# Mutations in a nanobody modelled against a clostridial thioredoxin-like protein

A loop lysine, flanked by an isoleucine and lying just ahead of a helix, was the most distinctive residue of the modelled site on the target, a thioredoxin-like fold domain-containing protein from a Clostridia bacterium. None of these binders was made or assayed, and all structures and binding effects were predictions.

Target sequence, possibly a single domain: MTKKVLIEMFTLDSAGCAPCTYAKEAVENARDEIDGEIEIVEHKIKDKAAVKLMRERGVSKIPTICINGDIVYESIIPPEDELIAEIKKRLEA

Starting nanobody (VHH): QVQLQESGGGLVQAGGSLRLSCAVSGITVSDAIMYWYRQAPGKQRELVAIIDPEGWEFYADSAKGRFTISRDNTKNTVYLQMDNLKPEDTAVYYCNANDDEGDYWGQGTQVTVSS

In silico complex, binder last:
């Protein structure tokens, strides 16, 4: 059975959230450094579906990075090494 | 035709208050996600606050505890109450609406906070 990690980002487009671009880059860079099945989904809060999901998950900051449904980083752009470690932990579990 | 028209900006002393209004026509504010943004000279536009159709409110960290978004559905109008204003709040403030059919912007209103 192949372990799979889902990374979800709650973002606003660059017109209202420059840190969101940095968060996306960090997630993409971490994926590129890891052997494993990693899916990245961006939930843009201009979409009603994304706002509904924010309410359901309790997301209170932008950008927010969730890994396998858990809120892991709120309004923080993690160092690449820390993000890689969090992803690898879940791939190995 | 969707139109958003901001008003209520102006010059205010630090520590003061302003209430911005966004009069909306062409869509119903309670059916849209409504936003306030601001843009200071030489800076990127930034999110200030959100109110969604369910009444859920979101605030940027810079606005929390000082600013309040609200709406009056009978007037089809969205508000931003700004209290304890600081010179750093000086910006053009924009109203924005997003629904299933489009993304709509107002012209902006200038807020200037003097020390």
């Amino acid at each position: 059975m192949t372990k799979k990690v889902l990374i979800e980002m709650f973002t606003l487009d660059s017109a209202g959230c420059a840190p969101c671009t940095y968060a996306k880059e960090a997630v993409e860079n971490a994926r590129d450094e890891i052997d494993g099945e990693i899916e990245i989904v961006e939930h843009k809060i201009k979409d009603k579906a994304a706002v509904k999901l924010m309410r359901e998950r309790g997301v209170s900051k932008i950008p927010t990075i969730c890994i396998n449904g858990d809120i892991v980083y709120e309004s923080i752009i993690p160092p690449e090494d820390e993000l890689i470690a969090e992803i690898k932990k879940r791939l190995e579990a | 035709q969707v139109q958003l028209q901001e008003s209520g900006g102006g010059l205010v002393q630090a520590g003061g208050s302003l209430r911005l209004s966004c009069a909306v026509s062409g869509i119903t504010v309670s059916d849209a996600i409504m936003y306030w943004y601001r843009q200071a000279p030489g800076k990127q536009r930034e999110l200030v606050a959100i109110i969604d159709p369910e009444g859920w409110e979101f605030y940027a960290d810079s606005a929390k505890g000082r600013f309040t978004i609200s709406r009056d559905n009978t007037k089809n109008t969205v508000y931003l109450q700004m209290d304890n204003l600081k010179p750093e709040d000086t910006a053009v403030y924009y109203c924005n609406a997003n629904d299933d059919e489009g993304d709509y912007w107002g012209q902006g209103t200038q807020v200037t906070v003097s020390s």

Numbering was sequential along each chain and followed no antibody scheme. Initially, target K46 was surrounded by binder Y35, Y37, N96 and D103, while the binder's CDR2 loop covered helix residues V51, M54 and R55 of the target. Each mutant was built on and compared with the reference, meaning the best design up to that point.

## D52Y+N96Q

The predicted effect of D52Y+N96Q was negative. Binder D52 had formed a salt bridge with target R55, and N96 a hydrogen bond with target K46. Removing the charge may have mattered, but the mutant could not be placed reliably, so its contacts were unknown.

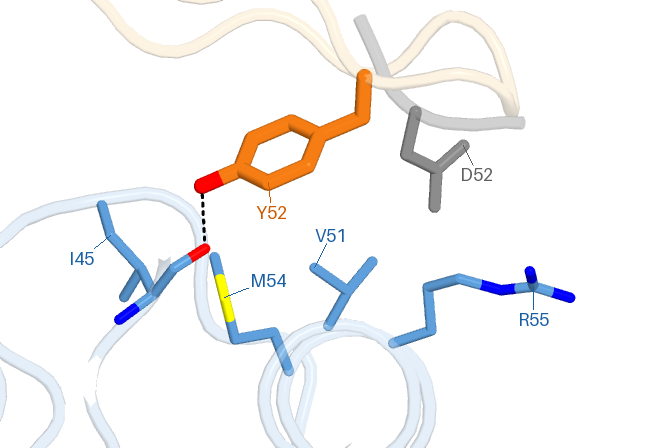
D52Y beside target I45, V51, M54 and R55, with the old side chain gray, the new one orange and target residues blue. Each close-up shows one of several predicted models, with close polar atoms joined by dashes; the text follows the consensus of the predictions, so the two can differ.

## I33N+P53V

I33N+P53V was predicted to strengthen binding and became the reference. Binder N33 kept the isoleucine's contact with target V51 but lost that with K48. V53 grazed target K48, where proline had made no steady contact. These small shifts did not explain the gain.

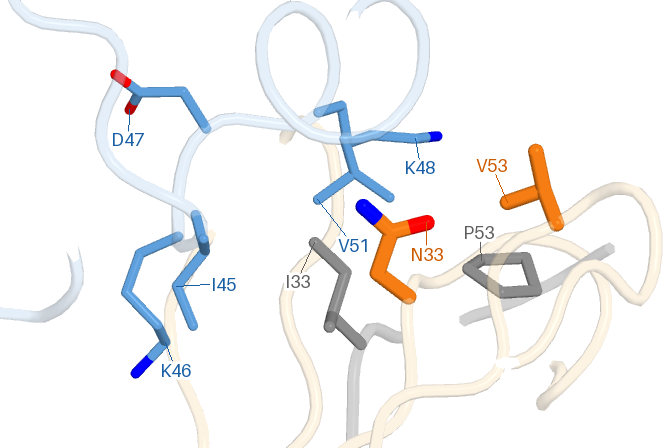
I33N+P53V near target K48 and V51.

## Y35S+D103L

Y35S+D103L had a negative predicted effect. Binder Y35 had lain against target I45 and K46 and hydrogen-bonded to the I45 backbone, while D103 had paired with the charge of K46. Neither replacement held a steady contact, probably because serine was too short and leucine uncharged.

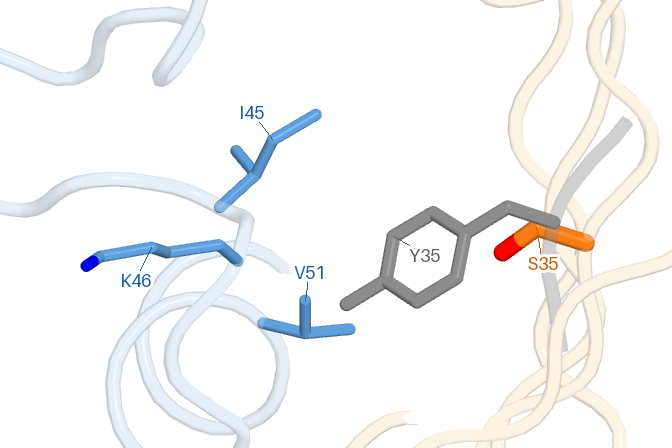
Y35S with target I45, K46 and V51.

## W56Y+F58Y

W56Y+F58Y was predicted to weaken binding. At binder position 56, tyrosine kept target R55 but exchanged V51 and M54 for target K52. Binder Y58 gained a hydrogen bond to the backbone of target S60 but lost K61 and I62. The new bond apparently did not repay the lost packing.

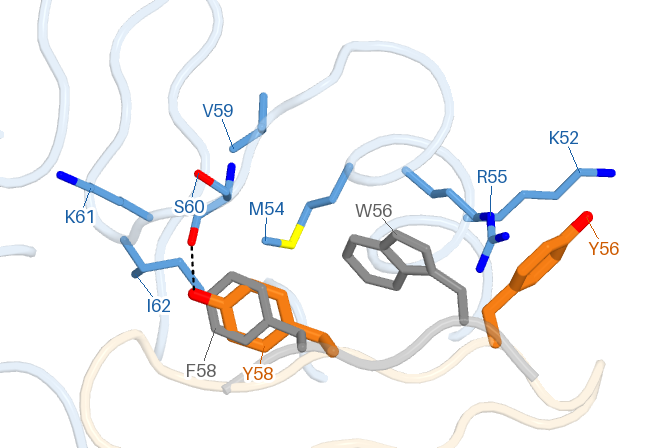
W56Y+F58Y among target K52, M54, R55, S60, K61 and I62.

## D52G+W56K

For D52G+W56K, the predicted effect was strongly negative, and no dependable binding position emerged. Binder D52 and W56 had both engaged target V51 and R55. The mutations removed an acid and a broad ring while adding a positive charge that the arginine may have repelled.

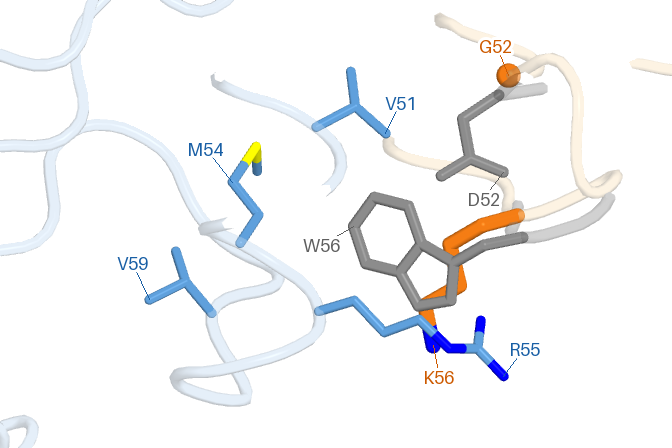
D52G+W56K facing target V51, M54 and R55.

## V53E+E54L+N98L

For V53E+E54L+N98L, the predicted effect was positive, and all three were carried forward. Binder E53 turned a glancing contact with target K48 into a salt bridge, and L54 rested against target R55 as glutamate had. L98 traded a hydrogen bond to the backbone of target K46 for packing along K46, D47 and K48. Charge pairing and burial of the lysines' hydrocarbon stems could both have contributed.

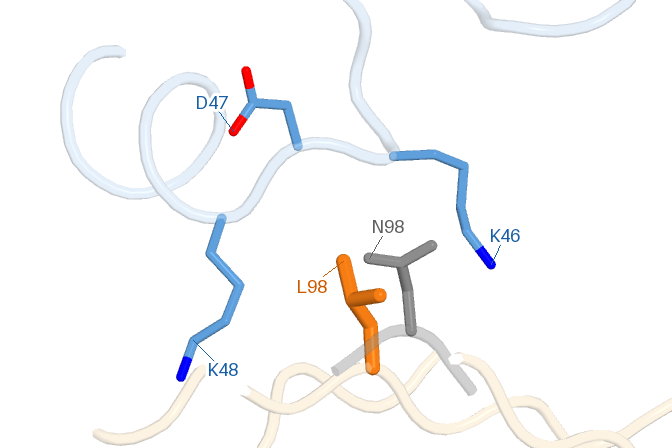
N98L alongside target K46, D47 and K48.

## N33Y+L54W

N33Y+L54W was predicted to weaken binding greatly. Binder N33 and L54 had touched target V51 and R55, respectively. The larger rings may have crowded the helix, although the modelled complex was too uncertain to show this.

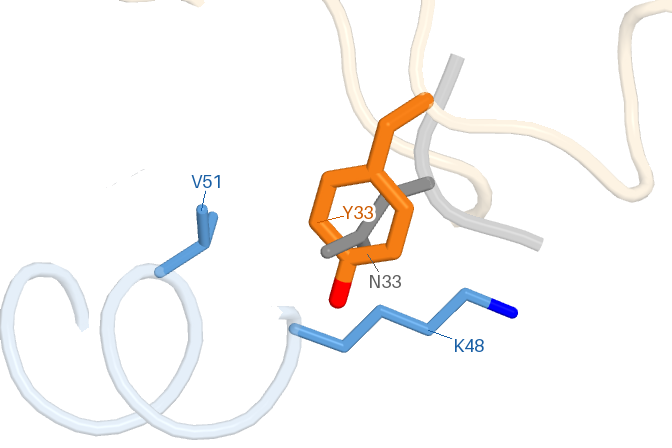
N33Y near target K48 and V51.

## W56V+L98W

The mutant W56V+L98W had a large negative predicted effect and no reliable placement. Valine probably could not span target V51, M54 and R55 as binder W56 had, and tryptophan may have fitted poorly where L98 had met target K46, D47 and K48.

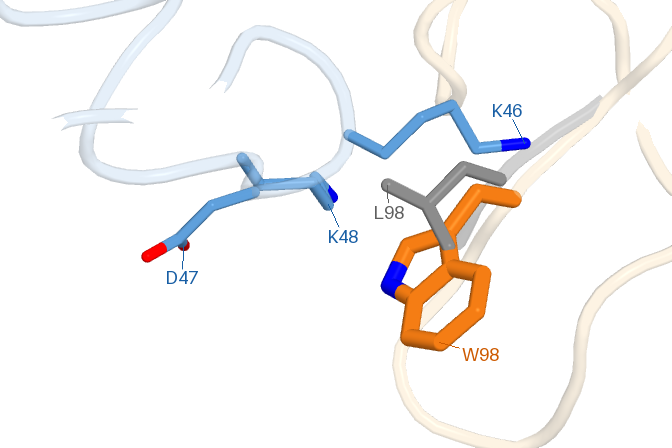
L98W with target K46, D47 and K48, the mutant superposed on the earlier design's pose.

## D52E+L98N

D52E+L98N was predicted to weaken binding substantially. Binder E52 kept the salt bridge to target R55, but its packing moved from R55 to V51. N98 only brushed target K46, giving up leucine's broader contact. Binder Y37 and Q44 also lost hydrogen bonds to target D13 and the G16 backbone, so keeping the charge pair was evidently not enough.

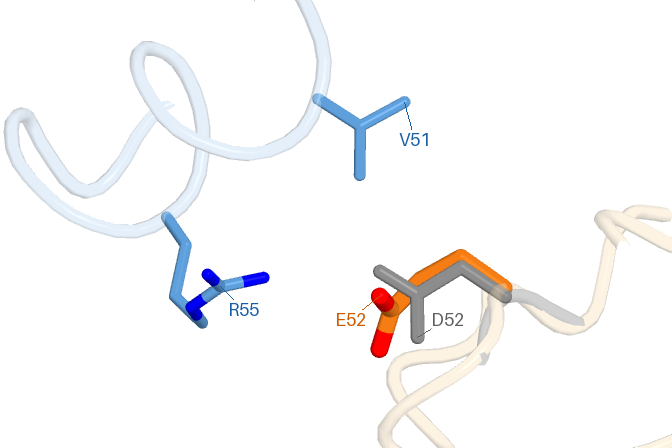
D52E with target V51 and R55, the old binder superposed on the new pose.

## D52M+N96Q

A negative effect was predicted for D52M+N96Q. The nanobody sat differently, with M52 against target M54 and S60 and the salt bridge to R55 gone. Binder Q96 lost the hydrogen bond to target K46, suggesting that the amide's reach mattered, though the altered pose confounded this reading.

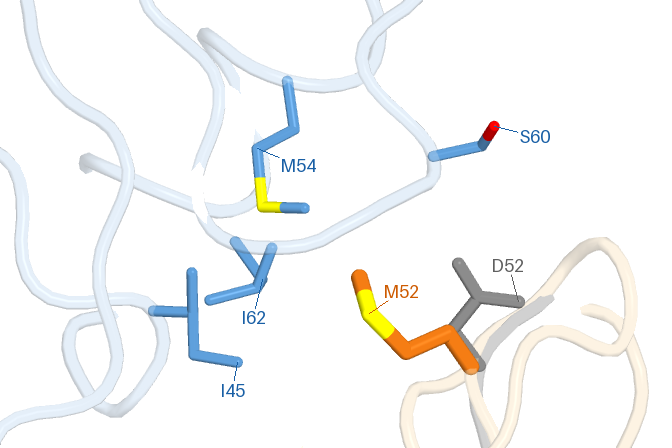
D52M with target I45, M54, S60 and I62, the old binder superposed on the new pose.

## Y35L+N96T

The predicted effect of Y35L+N96T was strongly negative. Binder L35 made only slight contact with target I45, without tyrosine's backbone hydrogen bond or its contact with K46. T96 lost the asparagine's bond to that same lysine. Both side chains were plausibly too short for these roles.

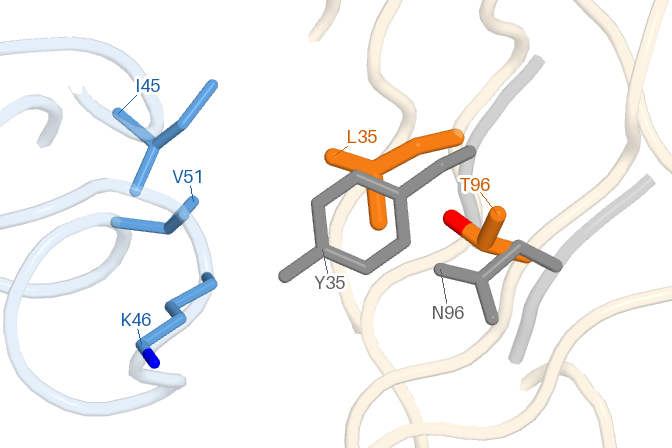
Y35L+N96T beside target I45, K46 and V51.

## W56F+L98D

W56F+L98D was predicted to weaken binding markedly. The smaller ring of binder F56 still met target M54 and R55 but no longer reached V51. D98 merely skimmed target K46 and K48, suggesting that an acid near these lysines was no substitute for leucine's packing.

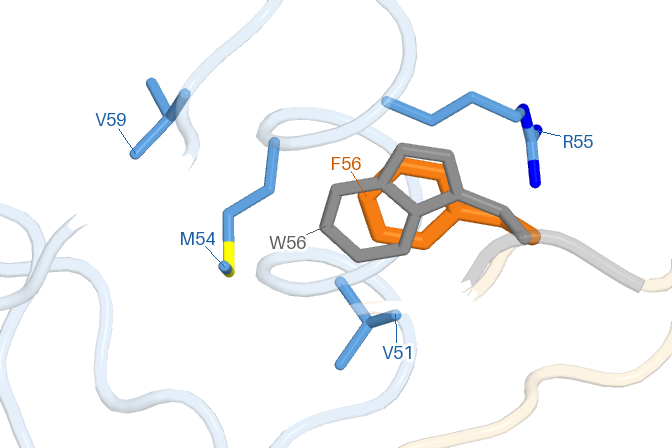
W56F facing target V51, M54 and R55.

## D31L+D52G+L54V

D31L+D52G+L54V gave a strongly negative predicted effect, with no trustworthy model of the complex. Binder D31 had only grazed target K48, whereas D52 and L54 had both held target R55. Disruption around the arginine was a plausible cause, though no mutation was isolated.

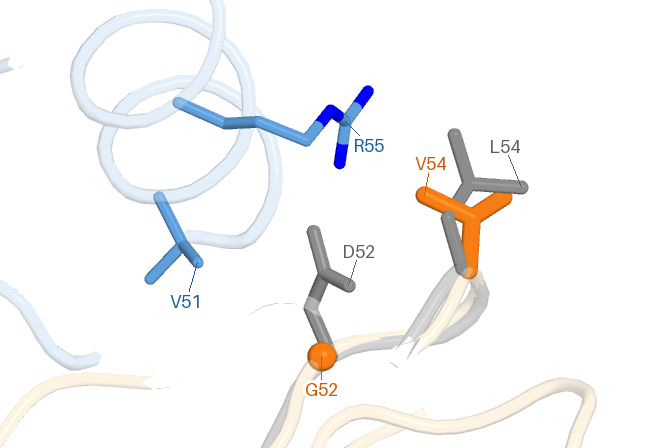
D52G+L54V with target V51 and R55, the mutant superposed on the earlier design's pose.

## Y35H+D99L

Y35H+D99L was predicted to weaken binding. Binder H35 scarcely reached target I45, losing the backbone hydrogen bond and the contact with K46. L99 remained as marginal to target K48 as aspartate had been, so the clearer local loss lay at position 35.

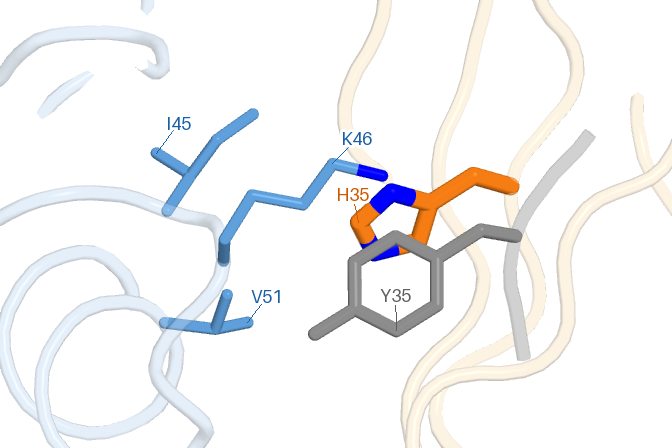
Y35H with target I45, K46 and V51.

## N33V+I50V

N33V+I50V was predicted to strengthen binding, and this mutant became the reference. Binder V33 added target K48 to the existing V51 contact, while V50 kept target I45 and released V51. Nearby, binder Y35 gained packing against target I45, and D52 against target V51. The compact valines may together have let the surfaces settle more closely.

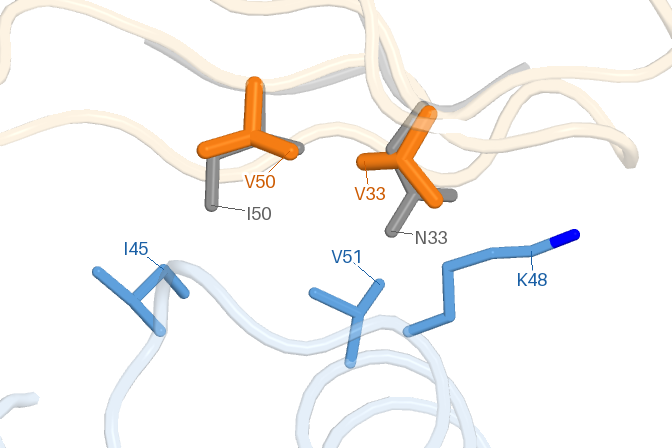
N33V+I50V near target I45, K48 and V51.

## W56Q+D99N+D100Q

A large negative effect was predicted for W56Q+D99N+D100Q, whose binding position remained unresolved. The mutations removed the binder's W56 ring from the target helix and neutralized both D100, which had formed a salt bridge with target K48, and the peripheral D99. Lost packing, lost charge or both could have been responsible.

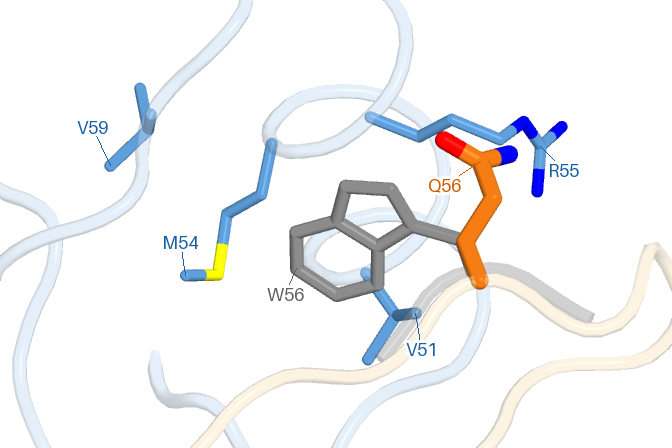
W56Q with target V51, M54 and R55, the mutant superposed on the earlier design's pose.

## Y35F+D99Y

Y35F+D99Y was predicted to weaken binding sharply. Binder F35 still lay against target I45 and K46 but lacked the hydroxyl that had bonded to the I45 backbone. Position 99 lost its faint contact with target K48, and binder D100 lost its salt bridge there, so the hydroxyl could not be assigned sole responsibility.

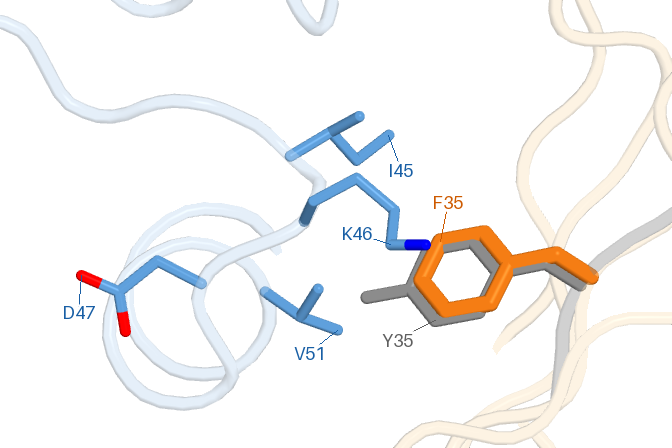
Y35F beside target I45, K46, D47 and V51.

## I33V+I50V+P53E+E54L+N98L

The best design overall carried these five mutations relative to the start. Their combined predicted effect was strongly positive, although the interface was modelled with only moderate confidence.

Final nanobody: QVQLQESGGGLVQAGGSLRLSCAVSGITVSDAVMYWYRQAPGKQRELVAVIDELGWEFYADSAKGRFTISRDNTKNTVYLQMDNLKPEDTAVYYCNALDDEGDYWGQGTQVTVSS

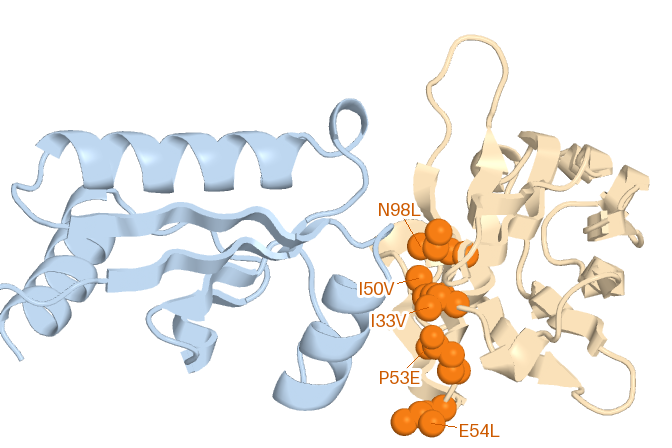
The final complex, with the target pale blue, the binder pale orange and side chains differing from the start as orange spheres.

## What the predictions favored

Because mutations always came in groups, preferences at single positions were inferences. Around target I45 and K46, the predictions favored a binder tyrosine at 35, supplying both a ring and a backbone hydrogen bond, with asparagine at 96 and aspartate at 103 engaging the lysine. Over target V51, M54 and R55, they favored tryptophan at binder position 56 and aspartate at 52, with phenylalanine at 58 extending to target S60, K61 and I62.

Aliphatic binder residues completed the packing: valines at 33 and 50, and leucines at 54 and 98. Acids at 53 and 100 paired with target K48. The predictions disfavored combinations that replaced binder Y35, D52 or N96, shrank W56, put bulky rings at 33 and 54, or exchanged L98 for a polar or much larger side chain.